Target, an XRE family transcriptional regulator: MPVKEPSPHHIGRQLAAYRRARGLTQAKVGEYLNISGEAVSRLERGQVELSVSKLLQLADLYGCPADELLLAISPRPQDQDVQITSIIKALGEADKQFALEFLQTLATHLAQRK

Starting antibody Fv, numbered sequentially along each chain: VH: EVQLVESGGGLVKPGGSLKLSCTASGFNFDFKQMSWVRQTPEKRLEWVAFINTVGNQKYYPDTVKGRFTISRDNAENTLYLQMSSLKSEDTAIYYCARLKFMAFDYWGLGTTLTVSS VL: DIQMTQSPSSLSASLGGRVTITCKASQDISIRLAWYQHKPGKGPRLLIHYVSIRRPGIPSRFSGSGSGRDYSFSISNLEPEDVATYYCLQFRRGYSFGAGTKLELK

The predicted pose of the binder on its target:
């Protein structure tokens, strides 16, 4: 059976599992992201859409490979290409540069696979 | 400014024990995974230990597993490496290293352990 | 266990020149590769992350490329401050460094 496109609820459950495995509370993750613990709860329940910038921040916090986490969210490259500058603008300057170059590196790698 | 300062190195006989410390400043230590990496006299770099942000995930290469324990005190911004059953092969400069996106982005200056008779 | 074979073990090159260092992984590491500079008496310095992404403040004369098992690192327009030992690091499965490349100027 082909894998269905991930839903916000499925992605949220994966993020909650990563957080629990690392021993982190929703409040602590909220502190890192500069949002409330309730906002983290909404992200994990799939009630808000998760930006690439927040995904990269969570990948760093959880010590997950950023490429694996991004691939788990969407197999459609055009969804990730649409508004890269708006997606990453919440990052600090150094992380913004990393995010832009990482997305470019990942796209090149995926193109070389097939 | 990010700083990592290792201490506690010295001369130890084979079979002995030693505990290294690393004091962190200039960043939020609570949010960073940390590692110890060593440089052997032959100038090879070897990863030695990993610890996640809260300390409930710890990983080691087989060469030190069962002899070394990494730990952290987030209230004191301090990383530790407890070493026991030391061997001459453990002689090295030990570096404290911060992780960012799974690579070691900042390192201390190191502390030297010599294991010899 | 992923072994990294780094070549060459040492290099001698002229100011303003160009050198290339390679690392070959024992299995596919899917772009999870970094390059470090190490000078005596200092901690290693991260230069390049995820194959080709320069850390902030690293000059553009440092570059990296590669995929799969085969990766390269180059320094162009060599300067005296580039005298150091250079290491690759894989972070796909655990952490493994290459054996290092000692760069000297003629």
């Amino acid at each position: 059976m082909p894998v269905k496109e991930p839903s916000p609820h499925h992605i949220g459950r994966q993020l909650a599992a990563y957080r629990r495995a690392r021993g982190l509370t929703q409040a602590k993750v909220g502190e890192y992201l500069n949002i409330s613990g309730e906002a983290v709860s909404r992200l994990e329940r799939g009630q808000v859409e998760l930006s690439v910038s927040k995904l990269l921040q969570l990948a760093d916090l959880y010590g997950c490979p950023a490429d694996e986490l991004l691939l788990a969210i969407s197999p459609r490259p055009q969804d990730q290409d649409v508004q890269i500058t708006s997606i990453i603008k919440a990052l600090g300057e150094a992380d913004k540069q990393f995010a832009l170059e990482f997305l470019q590196t990942l796209a090149t790698h995926l193109a070389q696979r097939k | 400014e990010v700083q990592l300062v290792e201490s506690g190195g010295g001369l130890v006989k084979p079979g002995g024990s030693l505990k290294l410390s690393c004091t962190a400043s200039g960043f939020n230590f609570d949010f960073k995974q940390m590692s110890w990496v060593r440089q052997t006299p032959e100038k090879r770099l070897e990863w030695v230990a990993f610890i996640n942000t809260v300390g409930n995930q710890k990983y080691y290469p087989d060469t030190v597993k069962g002899r070394f324990t990494i730990s952290r005190d987030n209230a004191e911004n301090t990383l530790y490496l407890q070493m026991s059953s030391l061997k001459s092969e453990d002689t090295a400069i030990y570096y404290c290293a911060r992780l960012k996106f799974m690579a070691f982005d900042y390192w201390g200056l190191g502390t030297t352990l010599t294991v010899s008779s | 266990d992923i072994q990294m074979t780094q070549s060459p073990s040492s290099l001698s090159a002229s100011l303003g020149g160009r050198v290339t260092i390679t690392c070959k992984a024992s299995q596919d590491i899917s772009i999870r590769l970094a390059w470090y500079q190490h000078k005596p008496g200092k901690g290693p310095r991260l230069l390049i992350h995820y194959v080709s992404i320069r850390r902030p403040g690293i000059p553009s004369r440092f570059s990296g490329s590669g995929s799969g098992r085969d990766y390269s690192f180059s320094i162009s327009n060599l300067e005296p401050e580039d005298v150091a030992t250079y290491y690759c690091l894989q972070f796909r499965r655990g952490y493994s460094f290459g054996a290092g490349t000692k760069l000297e100027l003629k």

All structures and binding outcomes here are predictions, with no measured affinities behind them.

## Mutant 1

VH Asn52Phe replaces a CDR-H2 residue that hydrogen-bonds to the target's Arg22 backbone. The mutant is predicted to bind worse. The ring packs against target Arg22, Leu24 and Tyr62, but VH Gln33 loses its bond to the target's Gly63 backbone, suggesting that the bulk unsettles neighbors.

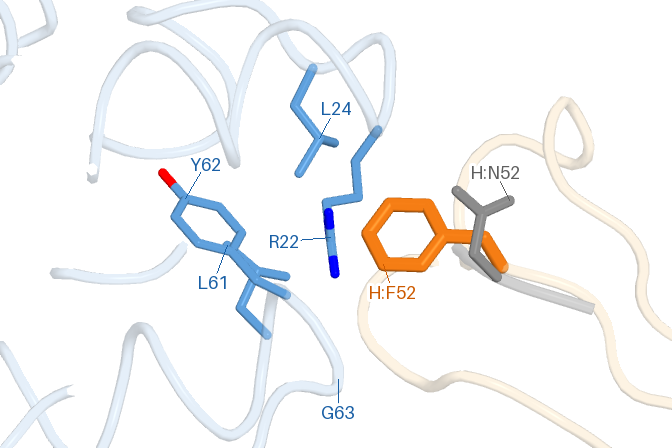
VH Asn52Phe near target Arg22, Leu24 and Tyr62, with the old side chain gray, the new one orange and target residues blue. Dashes in these pictures mark polar contacts in a single prediction; the discussion ignores those that don't recur across predictions.

## Mutant 2

VH Asp30Leu removes a CDR-H1 salt bridge to target Lys28. This is predicted to impair binding severely, and no reliable complex emerges. Leucine cannot pair with lysine's charge, which is the likely cost.

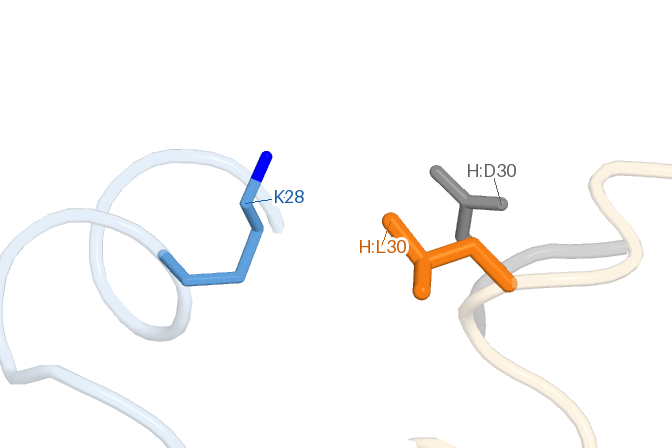
VH Asp30Leu beside target Lys28.

## Mutant 3

VH Asp30Gln/Met102Phe comes with VL His49Met. VH Asp30 pairs with target Lys28, VH Met102 lies against target Gly63, Cys64 and Pro65, and framework VL His49 against target Phe98. Predicted binding is far worse, with no dependable placement. Neutralizing VH Asp30 may again be responsible, though the other mutations could contribute.

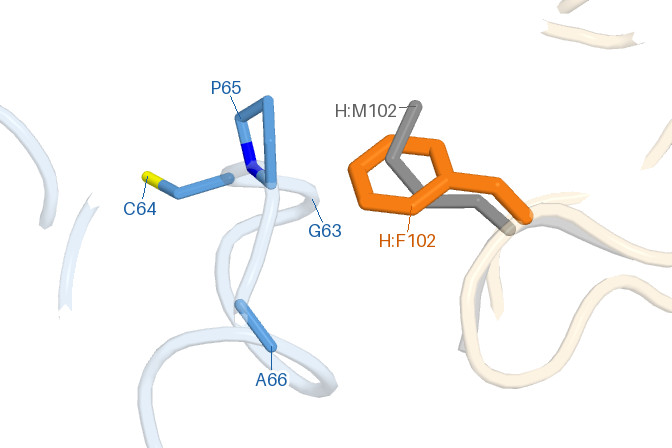
VH Met102Phe with target Gly63, Cys64, Pro65 and Ala66.

## Mutant 4

VL Ser30Gly trims a CDR-L1 residue that only grazes target Asp67 and His109. It is predicted to improve binding and becomes the running best. Neighboring VL Ile31 gains packing against target Asp67, Phe102 and Leu106, although VL Tyr50 loses its hydrogen bond to that aspartate. Glycine may let the loop settle closer.

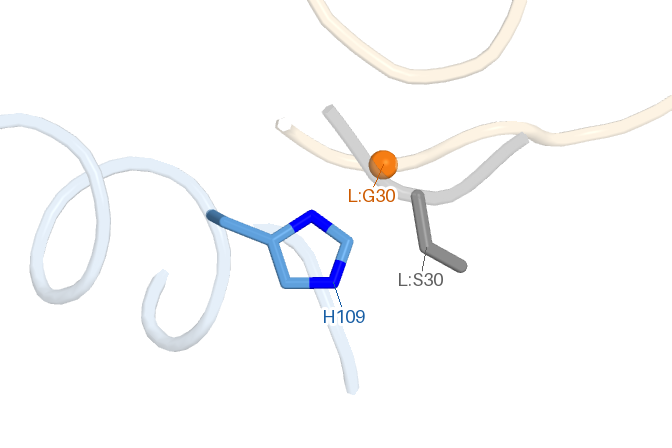
VL Ser30Gly near target His109.

## Mutant 5

VL Arg32Asp reverses the charge of a residue that rests on target Pro65 and forms salt bridges with target Asp67 and Glu68. The mutant is predicted to bind far worse, and its position is uncertain. A carboxylate facing two others would probably be repelled.

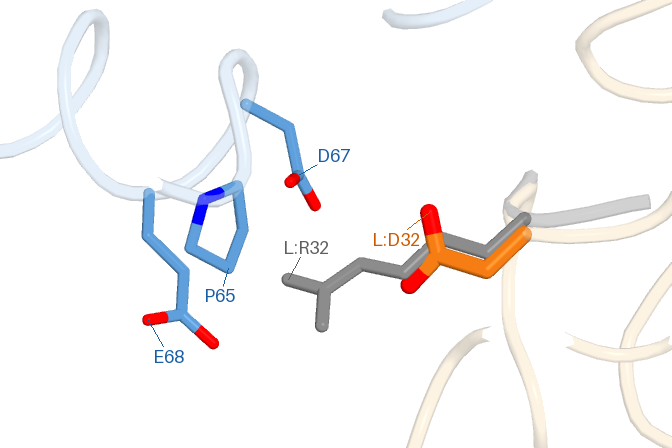
VL Arg32Asp with target Pro65, Asp67 and Glu68.

## Mutant 6

VH Gln33His/Val54Gly is paired with VL Ile53Val. VH Gln33 hydrogen-bonds to the target backbone at Asp60, Leu61 and Gly63, VH Val54 touches target Leu24, and VL Ile53 covers target Phe98, Glu101 and Phe102. Together they are predicted to impair binding greatly. VH His33 and VL Val53 keep those partners, while VH Gly54 has no lasting contact. Reduced hydrophobic burial is a plausible but unisolated cause.

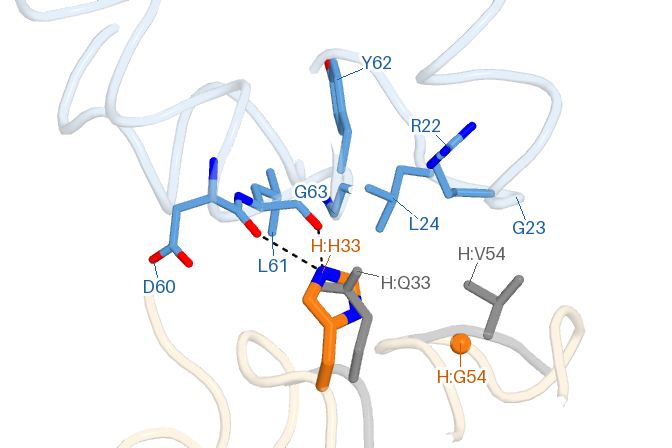
VH Gln33His/Val54Gly with target Leu24, Asp60, Leu61 and Gly63.

## Mutant 7

VH Gln57Glu/Leu99Asp accompanies VL Ile31Leu. VH Gln57 brushes target Ala21 and Arg22, VH Leu99 brushes target Asp60, and VL Ile31 packs against target Asp67, Phe102, Thr105, Leu106 and His109. Binding is predicted to be much worse, and the model yields no trustworthy complex. Placing an acid near target Asp60, or reshaping a well-packed isoleucine, could explain it.

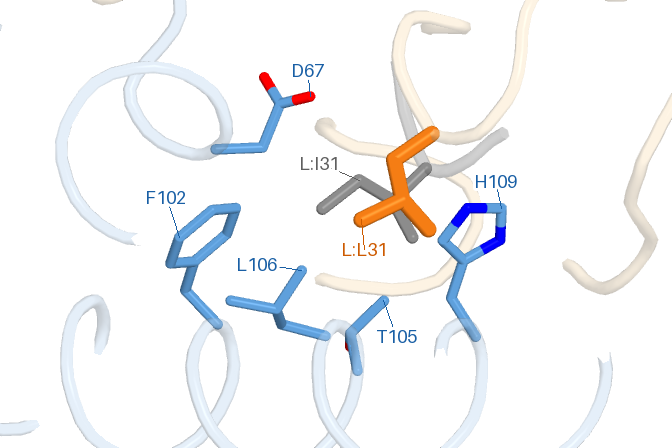
VL Ile31Leu among target Asp67, Phe102, Thr105, Leu106 and His109.

## Mutant 8

In VH Thr53Val/Lys100Tyr/Phe101Leu, the threonine skims target Leu24 and Leu61, and the lysine skims target Asp60. The phenylalanine packs against target Leu56, Asp60 and Phe98, with a backbone hydrogen bond to Asp60. Predicted to bind better, this becomes the running best. VH Val53 now packs against both leucines, VH Tyr100 against target Asp60 and Phe98, and VH Leu101 adds target Ala59 to its predecessor's contacts. Fuller nonpolar packing probably helps, though no single mutation can be credited.

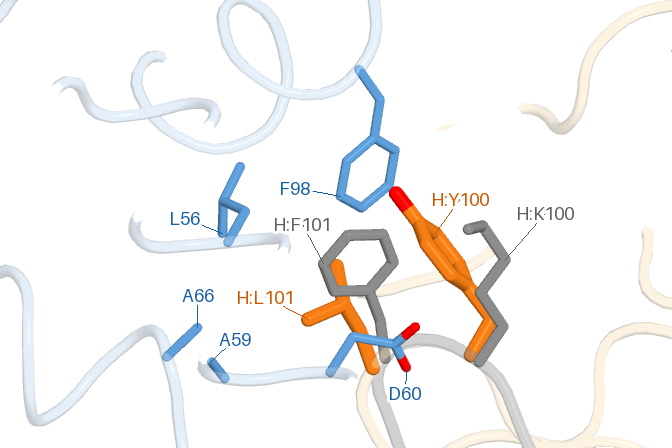
VH Lys100Tyr/Phe101Leu with target Leu56, Ala59, Asp60 and Phe98.

## Mutant 9

VH Val53Leu/Tyr100Lys joins VL Arg32Tyr. The valine contacts target Leu24 and Leu61, the tyrosine target Asp60 and Phe98, and the arginine target Pro65, Asp67 and Glu68. The combination is predicted to impair binding. VH Leu53 keeps both partners, VH Lys100 makes little contact, and VL Tyr32 hydrogen-bonds to target Asp67. That neutral bond may be a poor substitute for salt bridges.

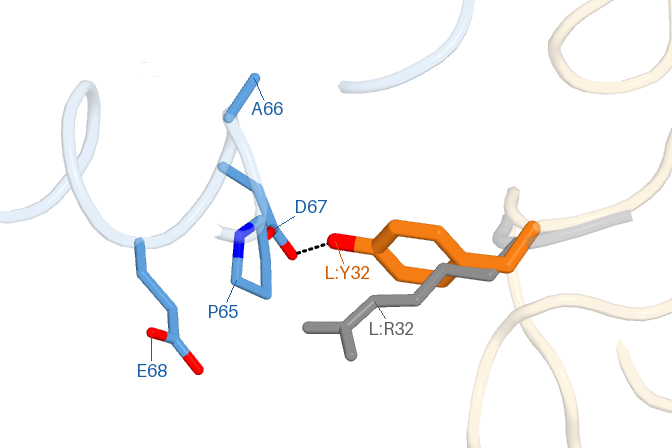
VL Arg32Tyr with target Pro65, Asp67 and Glu68.

## Mutant 10

VH Phe31Leu/Asn52His/Tyr100Arg alters residues that respectively pack against target Tyr32, graze target Arg22, and lie on target Asp60 and Phe98. It is predicted to bind worse. VH Leu31 reaches target Tyr32 and Leu61, VH His52 meets target Arg22 and Gly63, and VH Arg100 hardly engages. With packing both gained and lost, the cause is unclear.

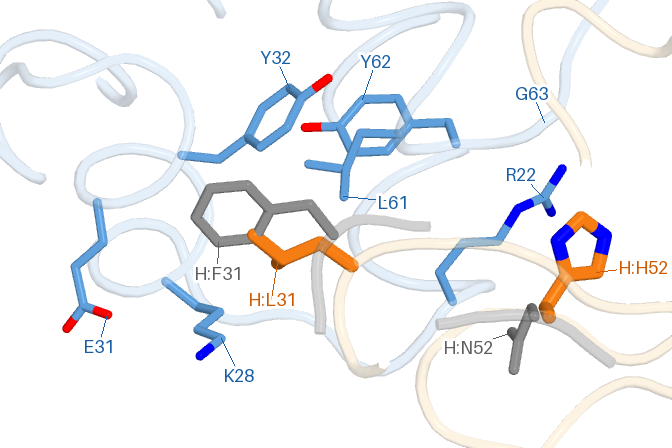
VH Phe31Leu/Asn52His with target Arg22, Tyr32, Leu61 and Gly63.

## Mutant 11

VH Tyr100Thr/Leu101Tyr/Ala103Thr reworks CDR-H3. The tyrosine and leucine both touch target Asp60 and Phe98, the leucine also touches target Leu56 and Ala59, and the alanine has no steady partner. Predicted binding is about unchanged, so the running best stays. Neither threonine contributes much contact, but VH Tyr101 retains the backbone bond and most of the packing. A ring at VH 100 thus seems dispensable in this combination.

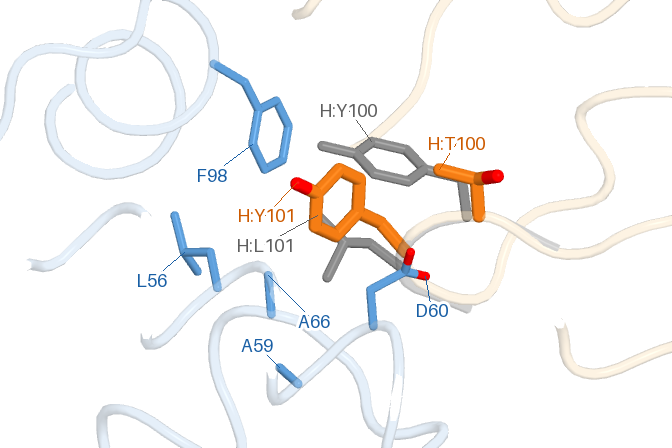
VH Tyr100Thr/Leu101Tyr with target Leu56, Ala59, Asp60 and Phe98.

## Mutant 12

VH Asn56Phe/Leu99Ile is combined with VL Arg54Gln. The asparagine hydrogen-bonds to the target's Ala21 backbone and leans on target Arg22, while the leucine and arginine lightly touch target Asp60 and Glu101, respectively. The set is predicted to impair binding. VH Phe56 trades the bond for packing along target Ala21 to Gly23. Farther away, VH Tyr100 and VL Tyr50 leave target Phe98, and VL Arg32 loses target Glu68, so the cost may be distributed.

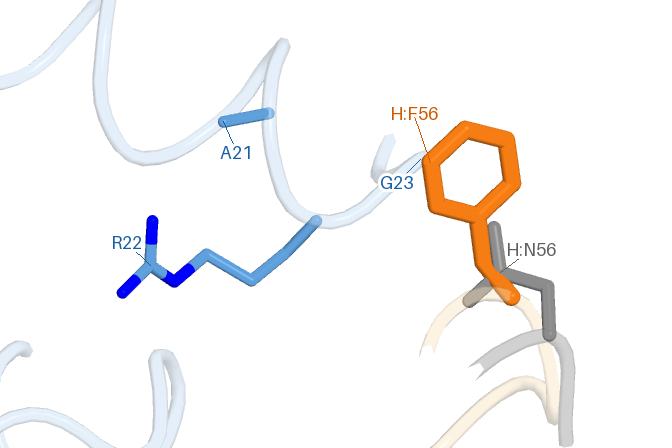
VH Asn56Phe with target Ala21, Arg22 and Gly23.

## Mutant 13

VH Tyr100Trp comes with VL Arg32Lys/Tyr50Arg. VH Tyr100 contacts target Asp60 and Phe98, VL Arg32 target Pro65, Asp67 and Glu68, and VL Tyr50 target Phe98 and Phe102. The mutant is predicted to bind much worse. VH Trp100 keeps its partners, but VL Lys32 forms neither salt bridge and VL Arg50 retains only target Phe102. Arginine's reach at VL 32 may matter as well as its charge, and the phenylalanines probably disfavor a charged neighbor.

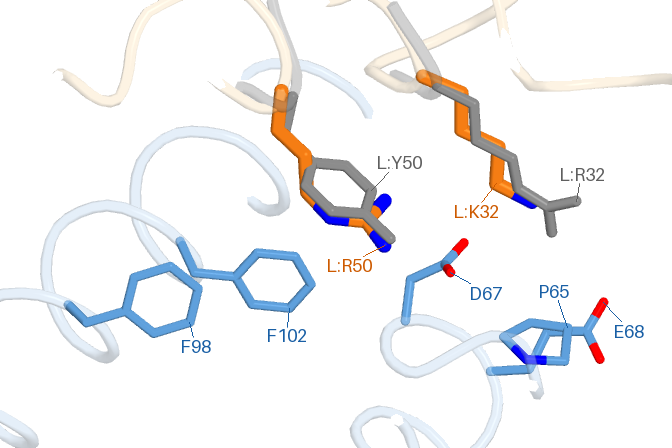
VL Arg32Lys/Tyr50Arg with target Pro65, Asp67, Glu68, Phe98 and Phe102.

## Mutant 14

VH Lys32Arg/Gln33Met accompanies VL Gly30Gln. The lysine forms a salt bridge with target Asp60, the glutamine bonds to that residue's backbone, and the glycine skims target His109. A large loss of binding is predicted. VH Arg32 preserves the bridge, but VH Met33 merely packs against target Gly63, and VL Ile31 leaves target Asp67. The missing hydrogen bond or the added CDR-L1 bulk could be responsible.

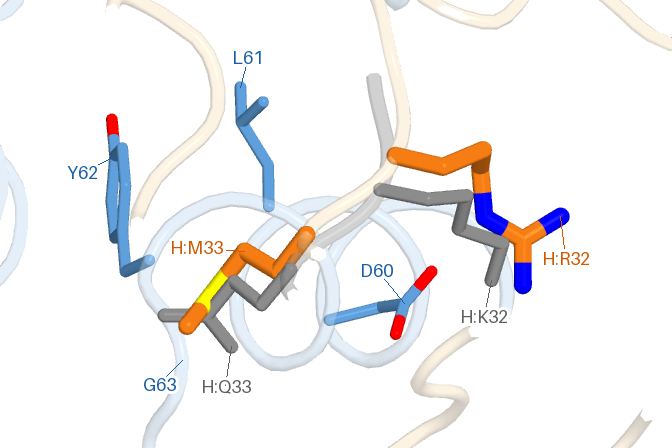
VH Lys32Arg/Gln33Met with target Asp60 and Gly63.

## Mutant 15

VH Phe31Tyr/Val53Arg/Tyr100Phe changes residues that respectively contact target Tyr32, target Leu24 and Leu61, and target Asp60 and Phe98. It is predicted to impair binding sharply. VH Tyr31 gains a hydrogen bond to target Glu31, but VH Gln33 and Asn56 lose their bonds to the target backbone. VH Arg53 keeps only target Leu24, and VH Phe100 only target Asp60. A long, charged side chain beside the leucines may displace the surrounding loops.

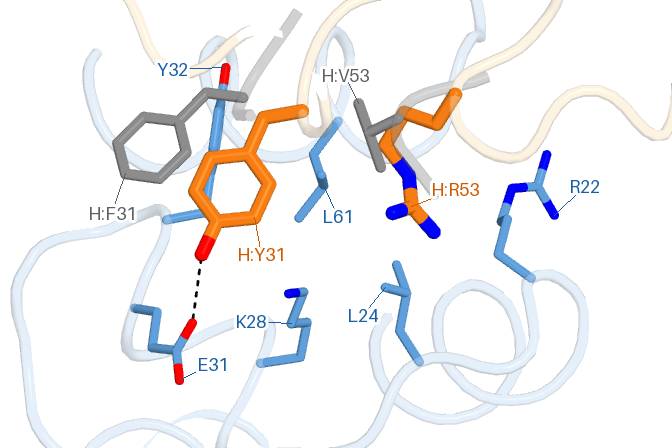
VH Phe31Tyr/Val53Arg with target Leu24, Glu31, Tyr32 and Leu61.

## Mutant 16

VH Asn28Thr/Gln57Leu/Ala103Ser changes peripheral residues: the glutamine brushes target Ala21 and Arg22, and the others have no steady contact. The mutant is predicted to bind better and becomes the running best. The new side chains engage no more than the old. VH Gln33 and Val54 gain contacts, while both VH Tyr100 and VL Tyr50 lose target Phe98 and VL Arg32 loses target Glu68. These shifts do not clearly explain the gain.

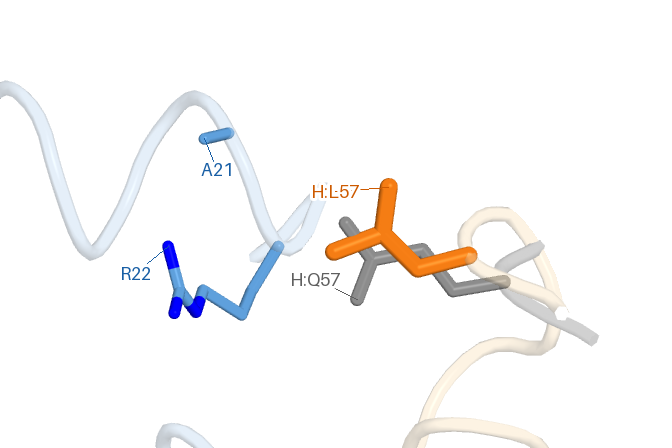
VH Gln57Leu near target Ala21 and Arg22.

## Final design and target preferences

Mutant 16 is the overall best, predicted to bind far better than the start, with a confidently modelled interface. It carries VH Asn28Thr/Thr53Val/Gln57Leu/Lys100Tyr/Phe101Leu/Ala103Ser and VL Ser30Gly.

Final sequence: VH: EVQLVESGGGLVKPGGSLKLSCTASGFTFDFKQMSWVRQTPEKRLEWVAFINVVGNLKYYPDTVKGRFTISRDNAENTLYLQMSSLKSEDTAIYYCARLYLMSFDYWGLGTTLTVSS VL: DIQMTQSPSSLSASLGGRVTITCKASQDIGIRLAWYQHKPGKGPRLLIHYVSIRRPGIPSRFSGSGSGRDYSFSISNLEPEDVATYYCLQFRRGYSFGAGTKLELK

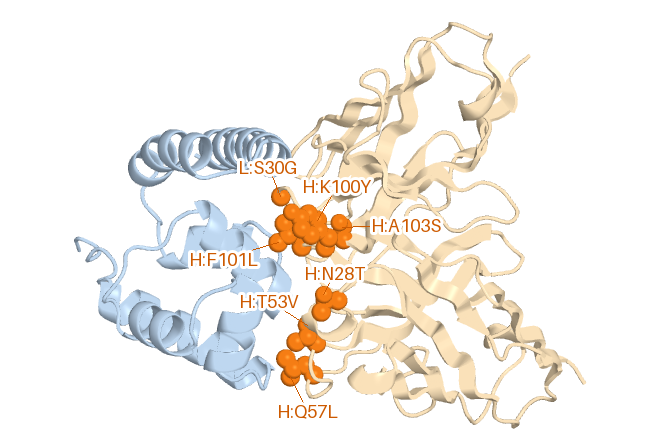
The final complex, target pale blue and binder pale orange, with side chains that differ from the start as orange spheres.

The predictions favor matched charges, most clearly aspartate at VH 30 for target Lys28 and arginine at VL 32 for target Asp67. A basic VH 32 also pairs with target Asp60. Small amides at VH 33, 52 and 56 suit the target backbone around Asp60, Arg22 and Ala21.

Favored packing comes from valines at VH 53 and 54 against target Leu24, VH Phe31 against target Tyr32, and VH Met102 against target Pro65. VH Leu101, VL Tyr50 and VL Ile53 cover the target's Phe98 and Phe102 patch, and glycine at VL 30 appears to help VL Ile31 fit alongside.

The predictions argue against removing the VH 30 or VL 32 charges and against a bulky ring at VH 52. Less certainly, since these mutations came in combinations, they disfavor charged residues at VH 53 or VL 50 and the loss of side chains that bond to the target backbone.